Changing a nanobody against the Treponema PIN toxin

The starting design was a 119-residue nanobody modelled against the C-terminal end of a PIN toxin from Treponema, with all three of its CDR loops and part of its framework touching the target.

Target sequence: MVLLIDTNVIIDVAIKRTPFYEDSKKIFDYCSSKRVNGIIAAHSITNLWYIMRKQYTTEQRRKFVSALFDYFEISSLNKDKLLAAIQRDNFSDFEDCLQDECAAAVHADFIITRDKNDFKNSKIKALLPGEALKILF

Starting nanobody: EVQLVESGGGLVQPGGSLRLSCAASGRTSGIYTAGWFRQAPGQEREFVALIILRDGFTDYSDSAKGRFTISRDNAKNTVYLQMNSLKPEDTGVYFCAAADVDEGVRRYWGQGTQVTVSS

The two are predicted to dock like this:
Amino acid sequence: MVLLIDTNVIIDVAIKRTPFYEDSKKIFDYCSSKRVNGIIAAHSITNLWYIMRKQYTTEQRRKFVSALFDYFEISSLNKDKLLAAIQRDNFSDFEDCLQDECAAAVHADFIITRDKNDFKNSKIKALLPGEALKILF
Amino acid sequence: EVQLVESGGGLVQPGGSLRLSCAASGRTSGIYTAGWFRQAPGQEREFVALIILRDGFTDYSDSAKGRFTISRDNAKNTVYLQMNSLKPEDTGVYFCAAADVDEGVRRYWGQGTQVTVSS
Repeated sequence: MVLLIDTNVIIDVAIKRTPFYEDSKKIFDYCSSKRVNGIIAAHSITNLWYIMRKQYTTEQRRKFVSALFDYFEISSLNKDKLLAAIQRDNFSDFEDCLQDECAAAVHADFIITRDKNDFKNSKIKALLPGEALKILF
Repeated sequence: EVQLVESGGGLVQPGGSLRLSCAASGRTSGIYTAGWFRQAPGQEREFVALIILRDGFTDYSDSAKGRFTISRDNAKNTVYLQMNSLKPEDTGVYFCAAADVDEGVRRYWGQGTQVTVSS
């Protein structure tokens, strides 16, 4: 099973955002144990670095992001993905559309997101973290 | 709706073997994951094994690895758990589980089958 993890799920784990942290952390645990193949889009890493600066030192952020590289594979960005994303009118957020292109490129089974509505027009089906836990056992 | 029926539980001596079966009926086309959980008296229900029906990927709990094997027969809509080298700590009610992804994500449970490992 290949899962693309939406930026907001990663942030919820990084900043321990209640009530979302519990389910999102369990998804991380499945990826770290290699029960699933977890994928993060490359632009999610830059967003995470920026968001974490408000609560964490550079060294703490380095530790967290380095751990992500151990748990997850990174889906790279290229011109083809960017061009495909900018031409789509059925997403409200360009960065979410770009994650969908990354998910399609790696043949992800699902996108894991806190808000399925942001991905209602995605090529790859979106699940909430709690829904993903139901299928992961 | 999906219905799950377990069979094959029973009493067995330590070191023995059992094979559990789980037959699925109803709208089974949307089932993505099937597997087994167990519950000992006074304990929470715990994961044992899963299989992803599309590609046959399997995974096991640490306690099941090397002793238990999950398998499937897609033509019969049936999932099996072969349990070898059984120990007293394997005693409990074994529940078949299935996760459906077609119309919102739902998990279905069987009624359970008792497995008792005792001298």

Every structure and binding outcome here was computed, and none was checked by experiment. Residues are numbered sequentially along each chain, without an antibody numbering scheme.

The target's last residue, Phe137, lay among the binder's Thr33, Phe37, Phe47, Leu50, Ala97 and Arg107. Thr33 and Arg107 also hydrogen-bonded to the backbone of the target's last helix, and the binder's Ala99 and Val105 rested against that helix. Binder Tyr32 covered target Met1 and Phe110. Salt bridges joined binder Arg54 to target Asp109, and binder Asp59 to target Arg35.

Round 1 tried I52F in CDR2, and predicted affinity fell steeply. Ile52 had only grazed the target's Met1, and with phenylalanine there the nanobody could not be placed reliably. The larger ring may have been hard to accommodate in this version of the interface, though no dependable contacts were available to show it. The starting design was kept.

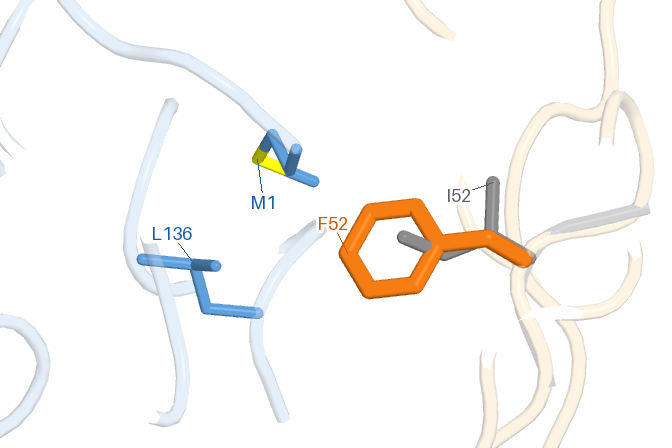
I52F laid onto the earlier design's pose near target Met1 and Leu136, with the old side chain gray, the new one orange and target residues blue. Only one of the repeated predictions is pictured each time, with dashes for its possible hydrogen bonds; the text follows the consensus of the predictions, so the two can differ.

Round 2 tried R54K, also in CDR2, and predicted affinity rose. Lysine kept the salt bridge that arginine had made with target Asp109, offering a compact charged tip in place of a broad, flat one. Elsewhere, binder Tyr32 gained contact with target Ile135, while binder Phe47 lost contact with target Arg35. Since the charge pairing was the same, the benefit may have come from a small resettling of the interface. This became the best design so far.

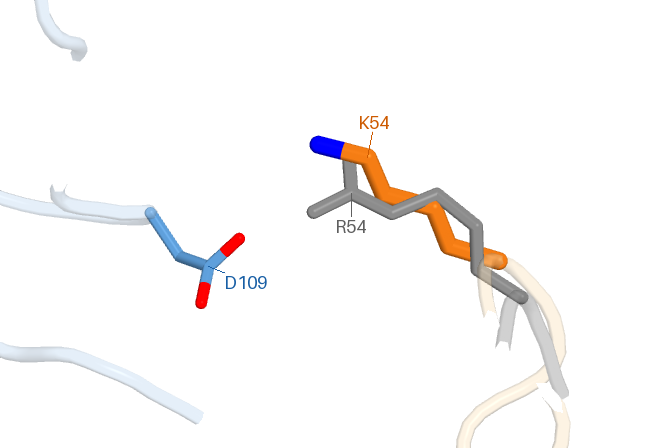
R54K beside target Asp109.

In round 3, T33A + R107K gave a lower predicted affinity than the best design so far. In CDR1, Thr33 had hydrogen-bonded to the backbone of target Ile135 and leaned on Phe137, whereas alanine, lacking a hydroxyl, only brushed Ile135. In CDR3, Lys107 still lay against target Lys134 and Phe137 but lacked arginine's hydrogen bonds to the backbone of Leu133 and Lys134. New contacts from binder Tyr32 to target Asp109 and from binder Val101 to target Phe110 apparently did not compensate. Either change could have been responsible, and both were dropped.

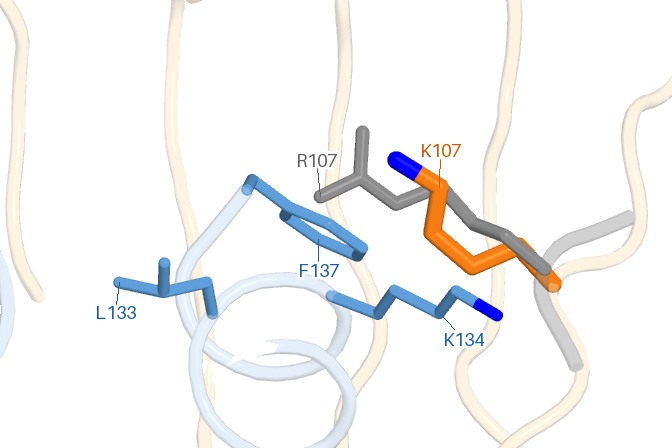
R107K with target Leu133, Lys134 and Phe137.

Round 4 combined G35S + D59N, leaving the nanobody far less likely to bind, by the model. The binder's Gly35 had sat just within reach of target Phe137, and its Asp59 had paired with target Arg35. The variant had no trustworthy binding position. Serine may have crowded the phenylalanine ring, and asparagine gave up the charge needed for the salt bridge, but the two effects could not be separated.

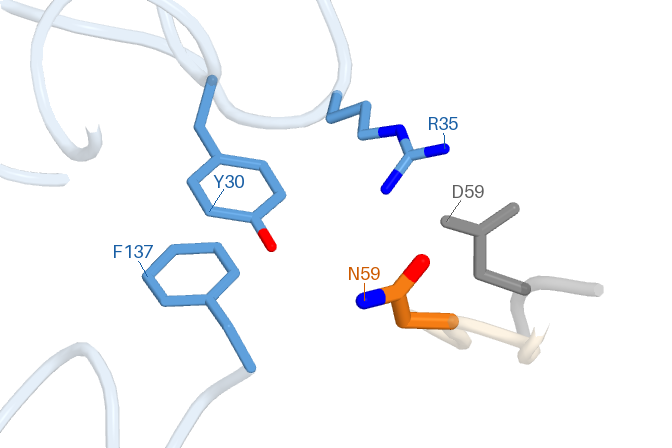
D59N with target Tyr30, Arg35 and Phe137.

With T33S in round 5, predicted affinity was about unchanged. Serine preserved the hydrogen bond to the backbone of target Ile135 and rested on that residue instead of Phe137, while binder Leu50 picked up target Leu136. This suggested that threonine's hydroxyl mattered more than its methyl group. The best design so far still carried R54K alone.

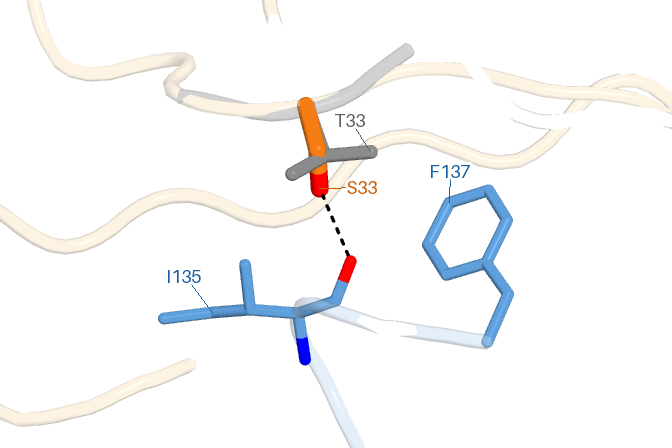
T33S beside target Ile135 and Phe137.

Round 6 placed A98M + R107W in CDR3, and predicted affinity was much lower. Ala98 had made only glancing contact with target Phe137, while Arg107 had lain against that ring and bonded to the helix backbone. No convincing complex emerged. Both new side chains were bulky, so crowding around Phe137 was a plausible cause, as was the loss of arginine's hydrogen bonds.

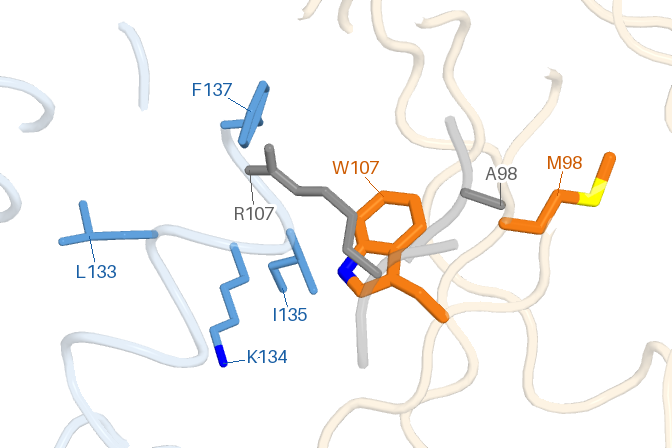
A98M + R107W with target Leu133, Lys134, Ile135 and Phe137.

K54Y + R107I followed in round 7, and predicted affinity fell sharply. Tyrosine could not replace the positive charge that Lys54 had presented to target Asp109, and isoleucine's side chain could not hydrogen-bond to the backbone of target Leu133 and Lys134. The model did not settle on a reliable arrangement, leaving each change's share of the loss unknown. Neither was kept.

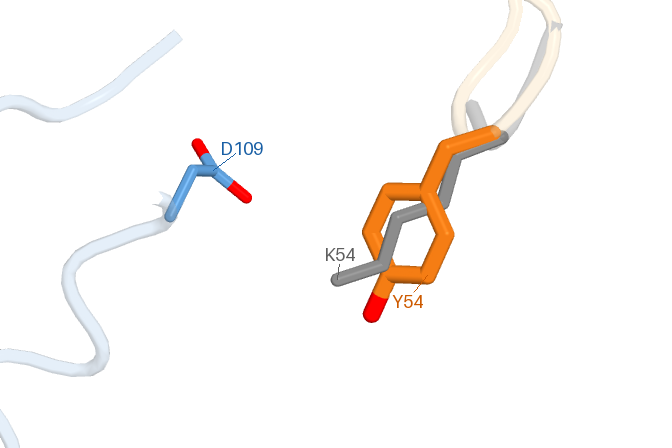
K54Y laid onto the earlier design's pose near target Asp109.

Round 8 made Y32N in CDR1, and predicted affinity held about level. The tyrosine ring had covered target Met1, Phe110 and Ile135, which the smaller asparagine scarcely reached. Meanwhile, binder Phe47 and Leu50 gained contact with target Arg35, and binder Val105 with target Leu127. Those gains may have offset the missing ring. Tyr32 stayed in the best design so far.

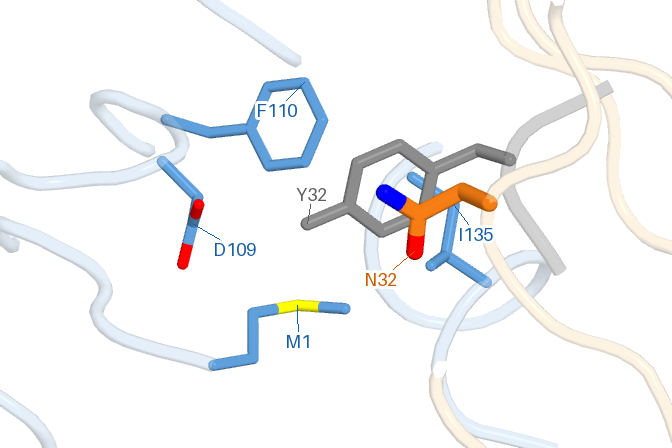
Y32N with target Met1, Asp109, Phe110 and Ile135.

After T33Y in round 9, the model rated the nanobody far less likely to bind. Thr33 had been close enough to the target to bond with the backbone of Ile135 and touch Phe137, and the tyrosine variant could not be positioned with confidence. Tyrosine also has a hydroxyl, but carries it at the far end of a rigid ring, probably too far out for a space that suited threonine and serine.

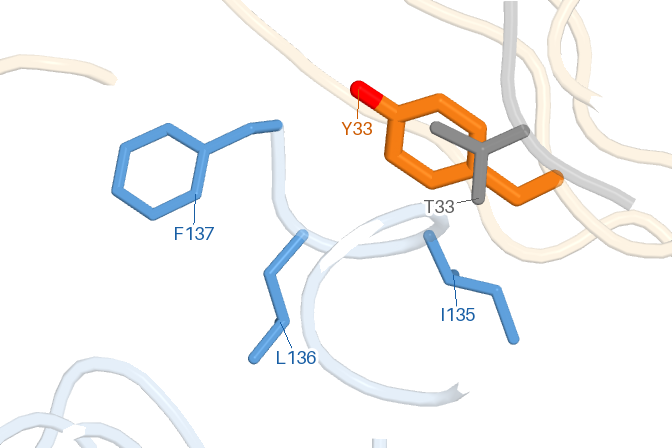
T33Y with target Ile135, Leu136 and Phe137.

Round 10 introduced G104D in CDR3, and predicted affinity was higher. Gly104 had made no lasting contact with the target, whereas aspartate formed a salt bridge with target Lys116. It also came near the like charge of target Glu131, a cost that the gains seemed to outweigh. The backbone of binder Val105 acquired a hydrogen bond to Glu131, and binder Leu50 and Phe57 settled against target Arg35. G104D was carried forward with R54K.

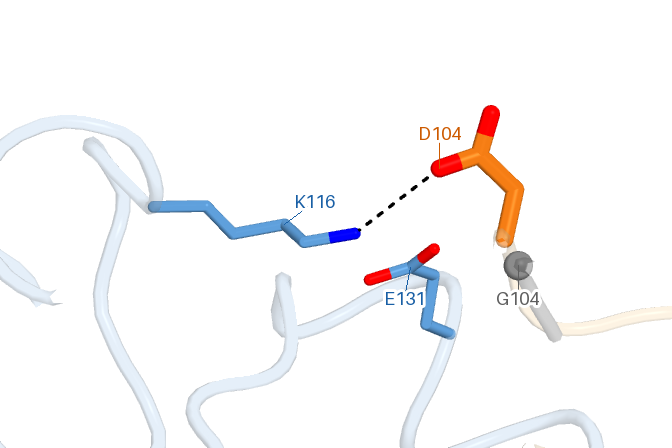
G104D with target Lys116 and Glu131.

Round 11 paired T33S + R107V, and predicted affinity rose. Ser33 kept the backbone hydrogen bond and the contact with target Ile135, though it no longer touched Phe137. Val107 gave up arginine's bonds to the backbone of target Leu133 and Lys134 but still lay against Lys134 and Phe137. Binder Tyr32 gained a hydrogen bond to target Asp109, and binder Leu50 and Val101 gained contact with target Leu136 and Lys125, respectively.

Arginine's hydrogen bonds were therefore dispensable in this setting, which cautioned against blaming earlier losses on position 107 alone. The neutral result for T33S in round 5 hinted that the compact, nonpolar valine was helping, but that round had used a different background and R107V was never tried alone. Both changes joined the best design so far.

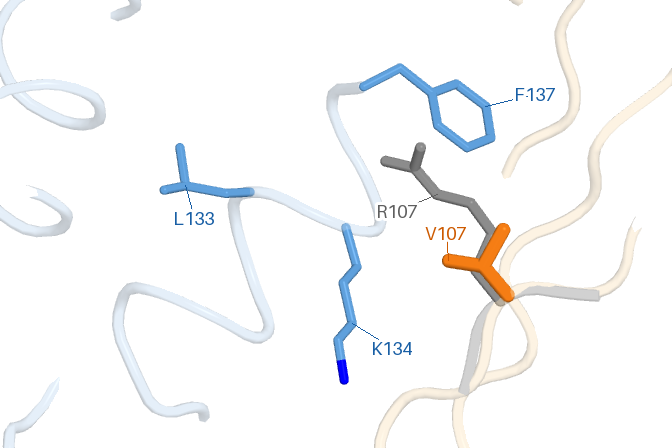
R107V with target Leu133, Lys134 and Phe137.

In round 12, G35D + L50I lowered predicted affinity greatly. Leu50 had touched target Arg35, Leu136 and Phe137, and binder Gly35 had lain at the edge of Phe137. The variant yielded no reliable pose. Aspartate may have pushed both bulk and charge into the nonpolar surroundings of that ring, or isoleucine's branching may have spoiled the fit. Both pairs that altered Gly35 fared badly, but neither isolated it.

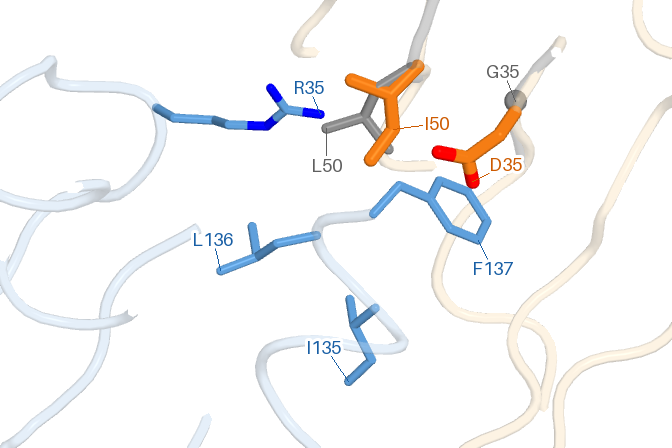
G35D + L50I laid onto the earlier design's pose, with target Arg35, Ile135, Leu136 and Phe137.

Round 13 applied I52F to the best design so far, and predicted affinity stayed about the same. Where isoleucine had only skimmed target Ile135, phenylalanine rested on Met1 and Leu136, but binder Val107 lost its contact with target Phe137, perhaps cancelling the gain. The change was not kept. It had been very costly in round 1, so the intervening changes apparently made the ring tolerable, although the contacts did not show how.

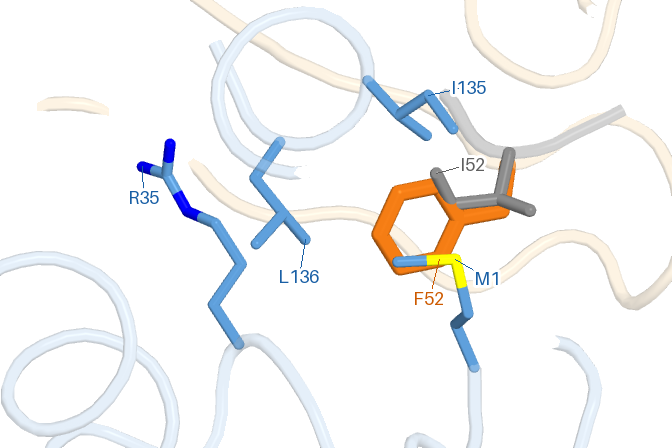
I52F with target Met1, Arg35, Ile135 and Leu136.

S29G in round 14 left the nanobody about as likely to bind, by the model. Neither serine nor glycine at this CDR1 position made a persistent contact with the target, and any added loop flexibility had no evident effect. Ser29 was retained.

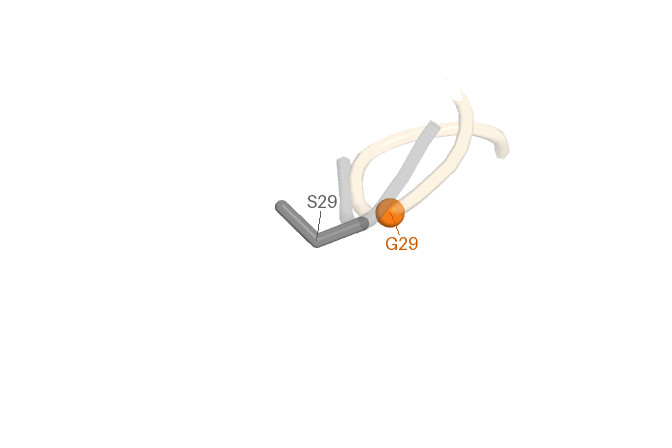
S29G, with no target residue close enough to be drawn.

Round 15 tried D59H in CDR2, with little effect on predicted affinity. Histidine stayed against target Arg35 and replaced the salt bridge with a hydrogen bond. Binder Phe47 and Leu50 lost contact with that arginine, and the backbone of binder Val105 lost a hydrogen bond to target Lys134. A negative charge at position 59 thus seemed optional, so its removal might not have explained round 4. Asp59 remained.

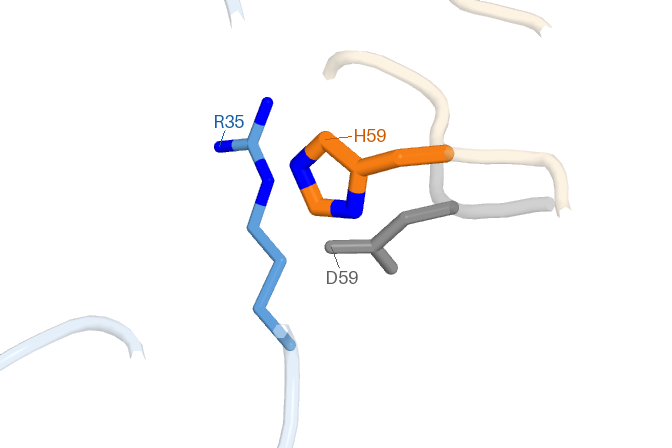
D59H beside target Arg35.

Round 16 made V105Q in CDR3, and predicted affinity fell a long way. Val105 had nestled against target Glu131, Lys134 and Ile135 while its backbone hydrogen-bonded to Glu131 and Lys134. With glutamine, the model found no dependable way to seat the nanobody. A short, nonpolar side chain probably let the loop lie close to the helix, and a longer, polar one may have disturbed both the packing and the backbone bonds.

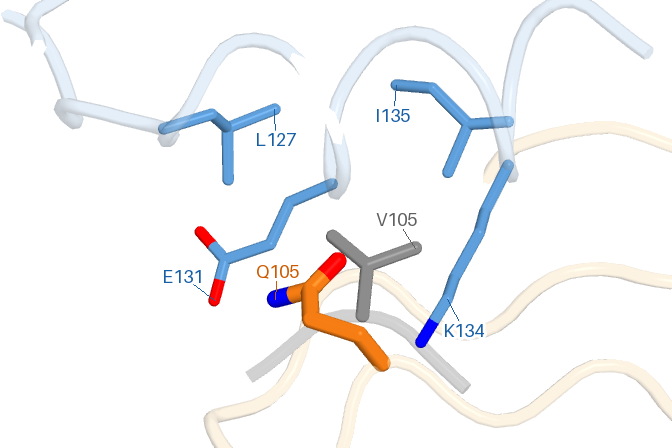
V105Q with target Leu127, Glu131, Lys134 and Ile135.

With S33R in round 17, predicted affinity was far lower. Serine had fitted against target Ile135 and bonded to its backbone, whereas the arginine variant had no credible placement. As with tyrosine, the likely difficulty was too much side chain for the space, here with a charge to accommodate as well.

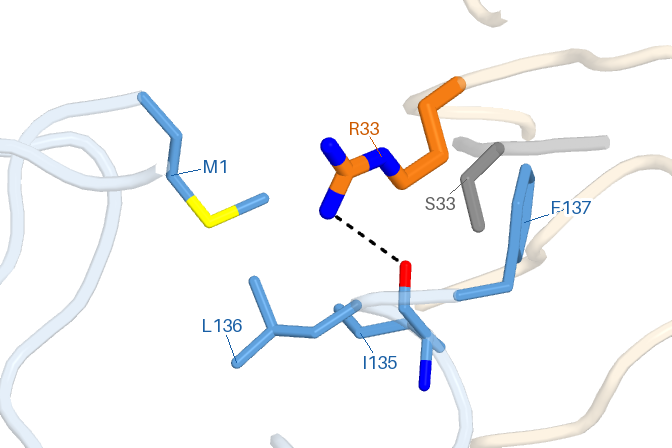
S33R with target Met1, Ile135, Leu136 and Phe137.

Round 18 tried S33N, which made binding much less likely, by the model. Asparagine kept the hydrogen bond to the backbone of target Ile135, but leaned on Phe137 instead of Ile135. Binder Phe47 and Leu50 lost target Arg35, and Leu50 also lost Leu136, while binder Ile52, Val101 and Val105 gained contacts with target Met1, Lys125 and Leu127, respectively. This mixed exchange did not readily explain so large a fall, though even a modestly bigger side chain may have shifted the fit. Ser33 stayed.

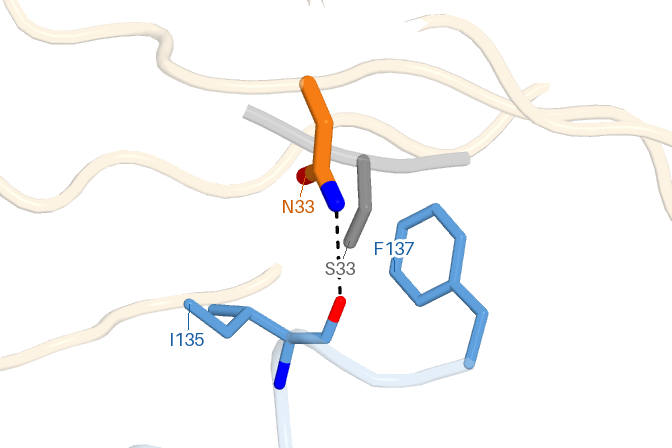
S33N beside target Ile135 and Phe137.

The best design overall came from round 11 and carried T33S + R54K + G104D + R107V. Its predicted affinity was far higher than that of the starting design, and its interface was modelled with confidence.

Final nanobody: EVQLVESGGGLVQPGGSLRLSCAASGRTSGIYSAGWFRQAPGQEREFVALIILKDGFTDYSDSAKGRFTISRDNAKNTVYLQMNSLKPEDTGVYFCAAADVDEDVRVYWGQGTQVTVSS

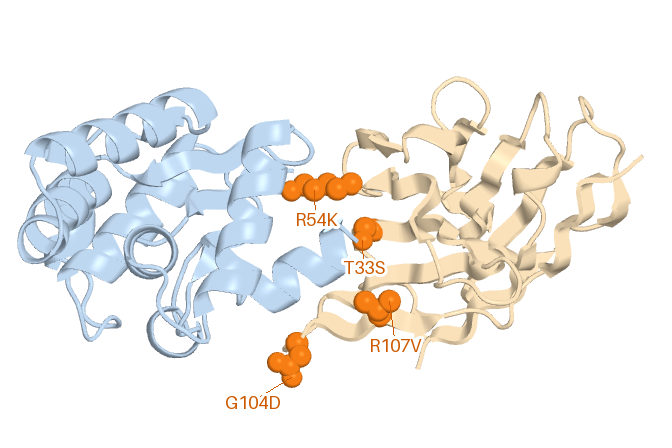
The whole final complex, with the target pale blue, the binder pale orange and the side chains that differ from the start as orange spheres.

The predictions favor a binder that surrounds the target's Phe137 with nonpolar side chains, here Phe37, Phe47, Leu50, Ala97 and Val107, and covers target Ile135 with small ones, here Ala99, Val101 and Val105. At binder position 33 they favor serine or threonine, whose short side chains can bond to the backbone of Ile135. Around this core they favor complementary charges: lysine at 54 for target Asp109, and aspartate at 104 for target Lys116. Target Arg35 accepts either aspartate or histidine at binder position 59, and binder positions 29 and 32 tolerated the changes tried.

The predictions argue against anything larger than threonine at binder position 33, even a residue that keeps the hydrogen bond, and against glutamine in place of Val105. Less certainly, because the changes came in pairs, they argue against replacing the binder's Gly35, adding bulk at 98 and 107 together, or removing the positive charge at 54. Phenylalanine at 52 was neutral at best, and its effect depended on the rest of the design.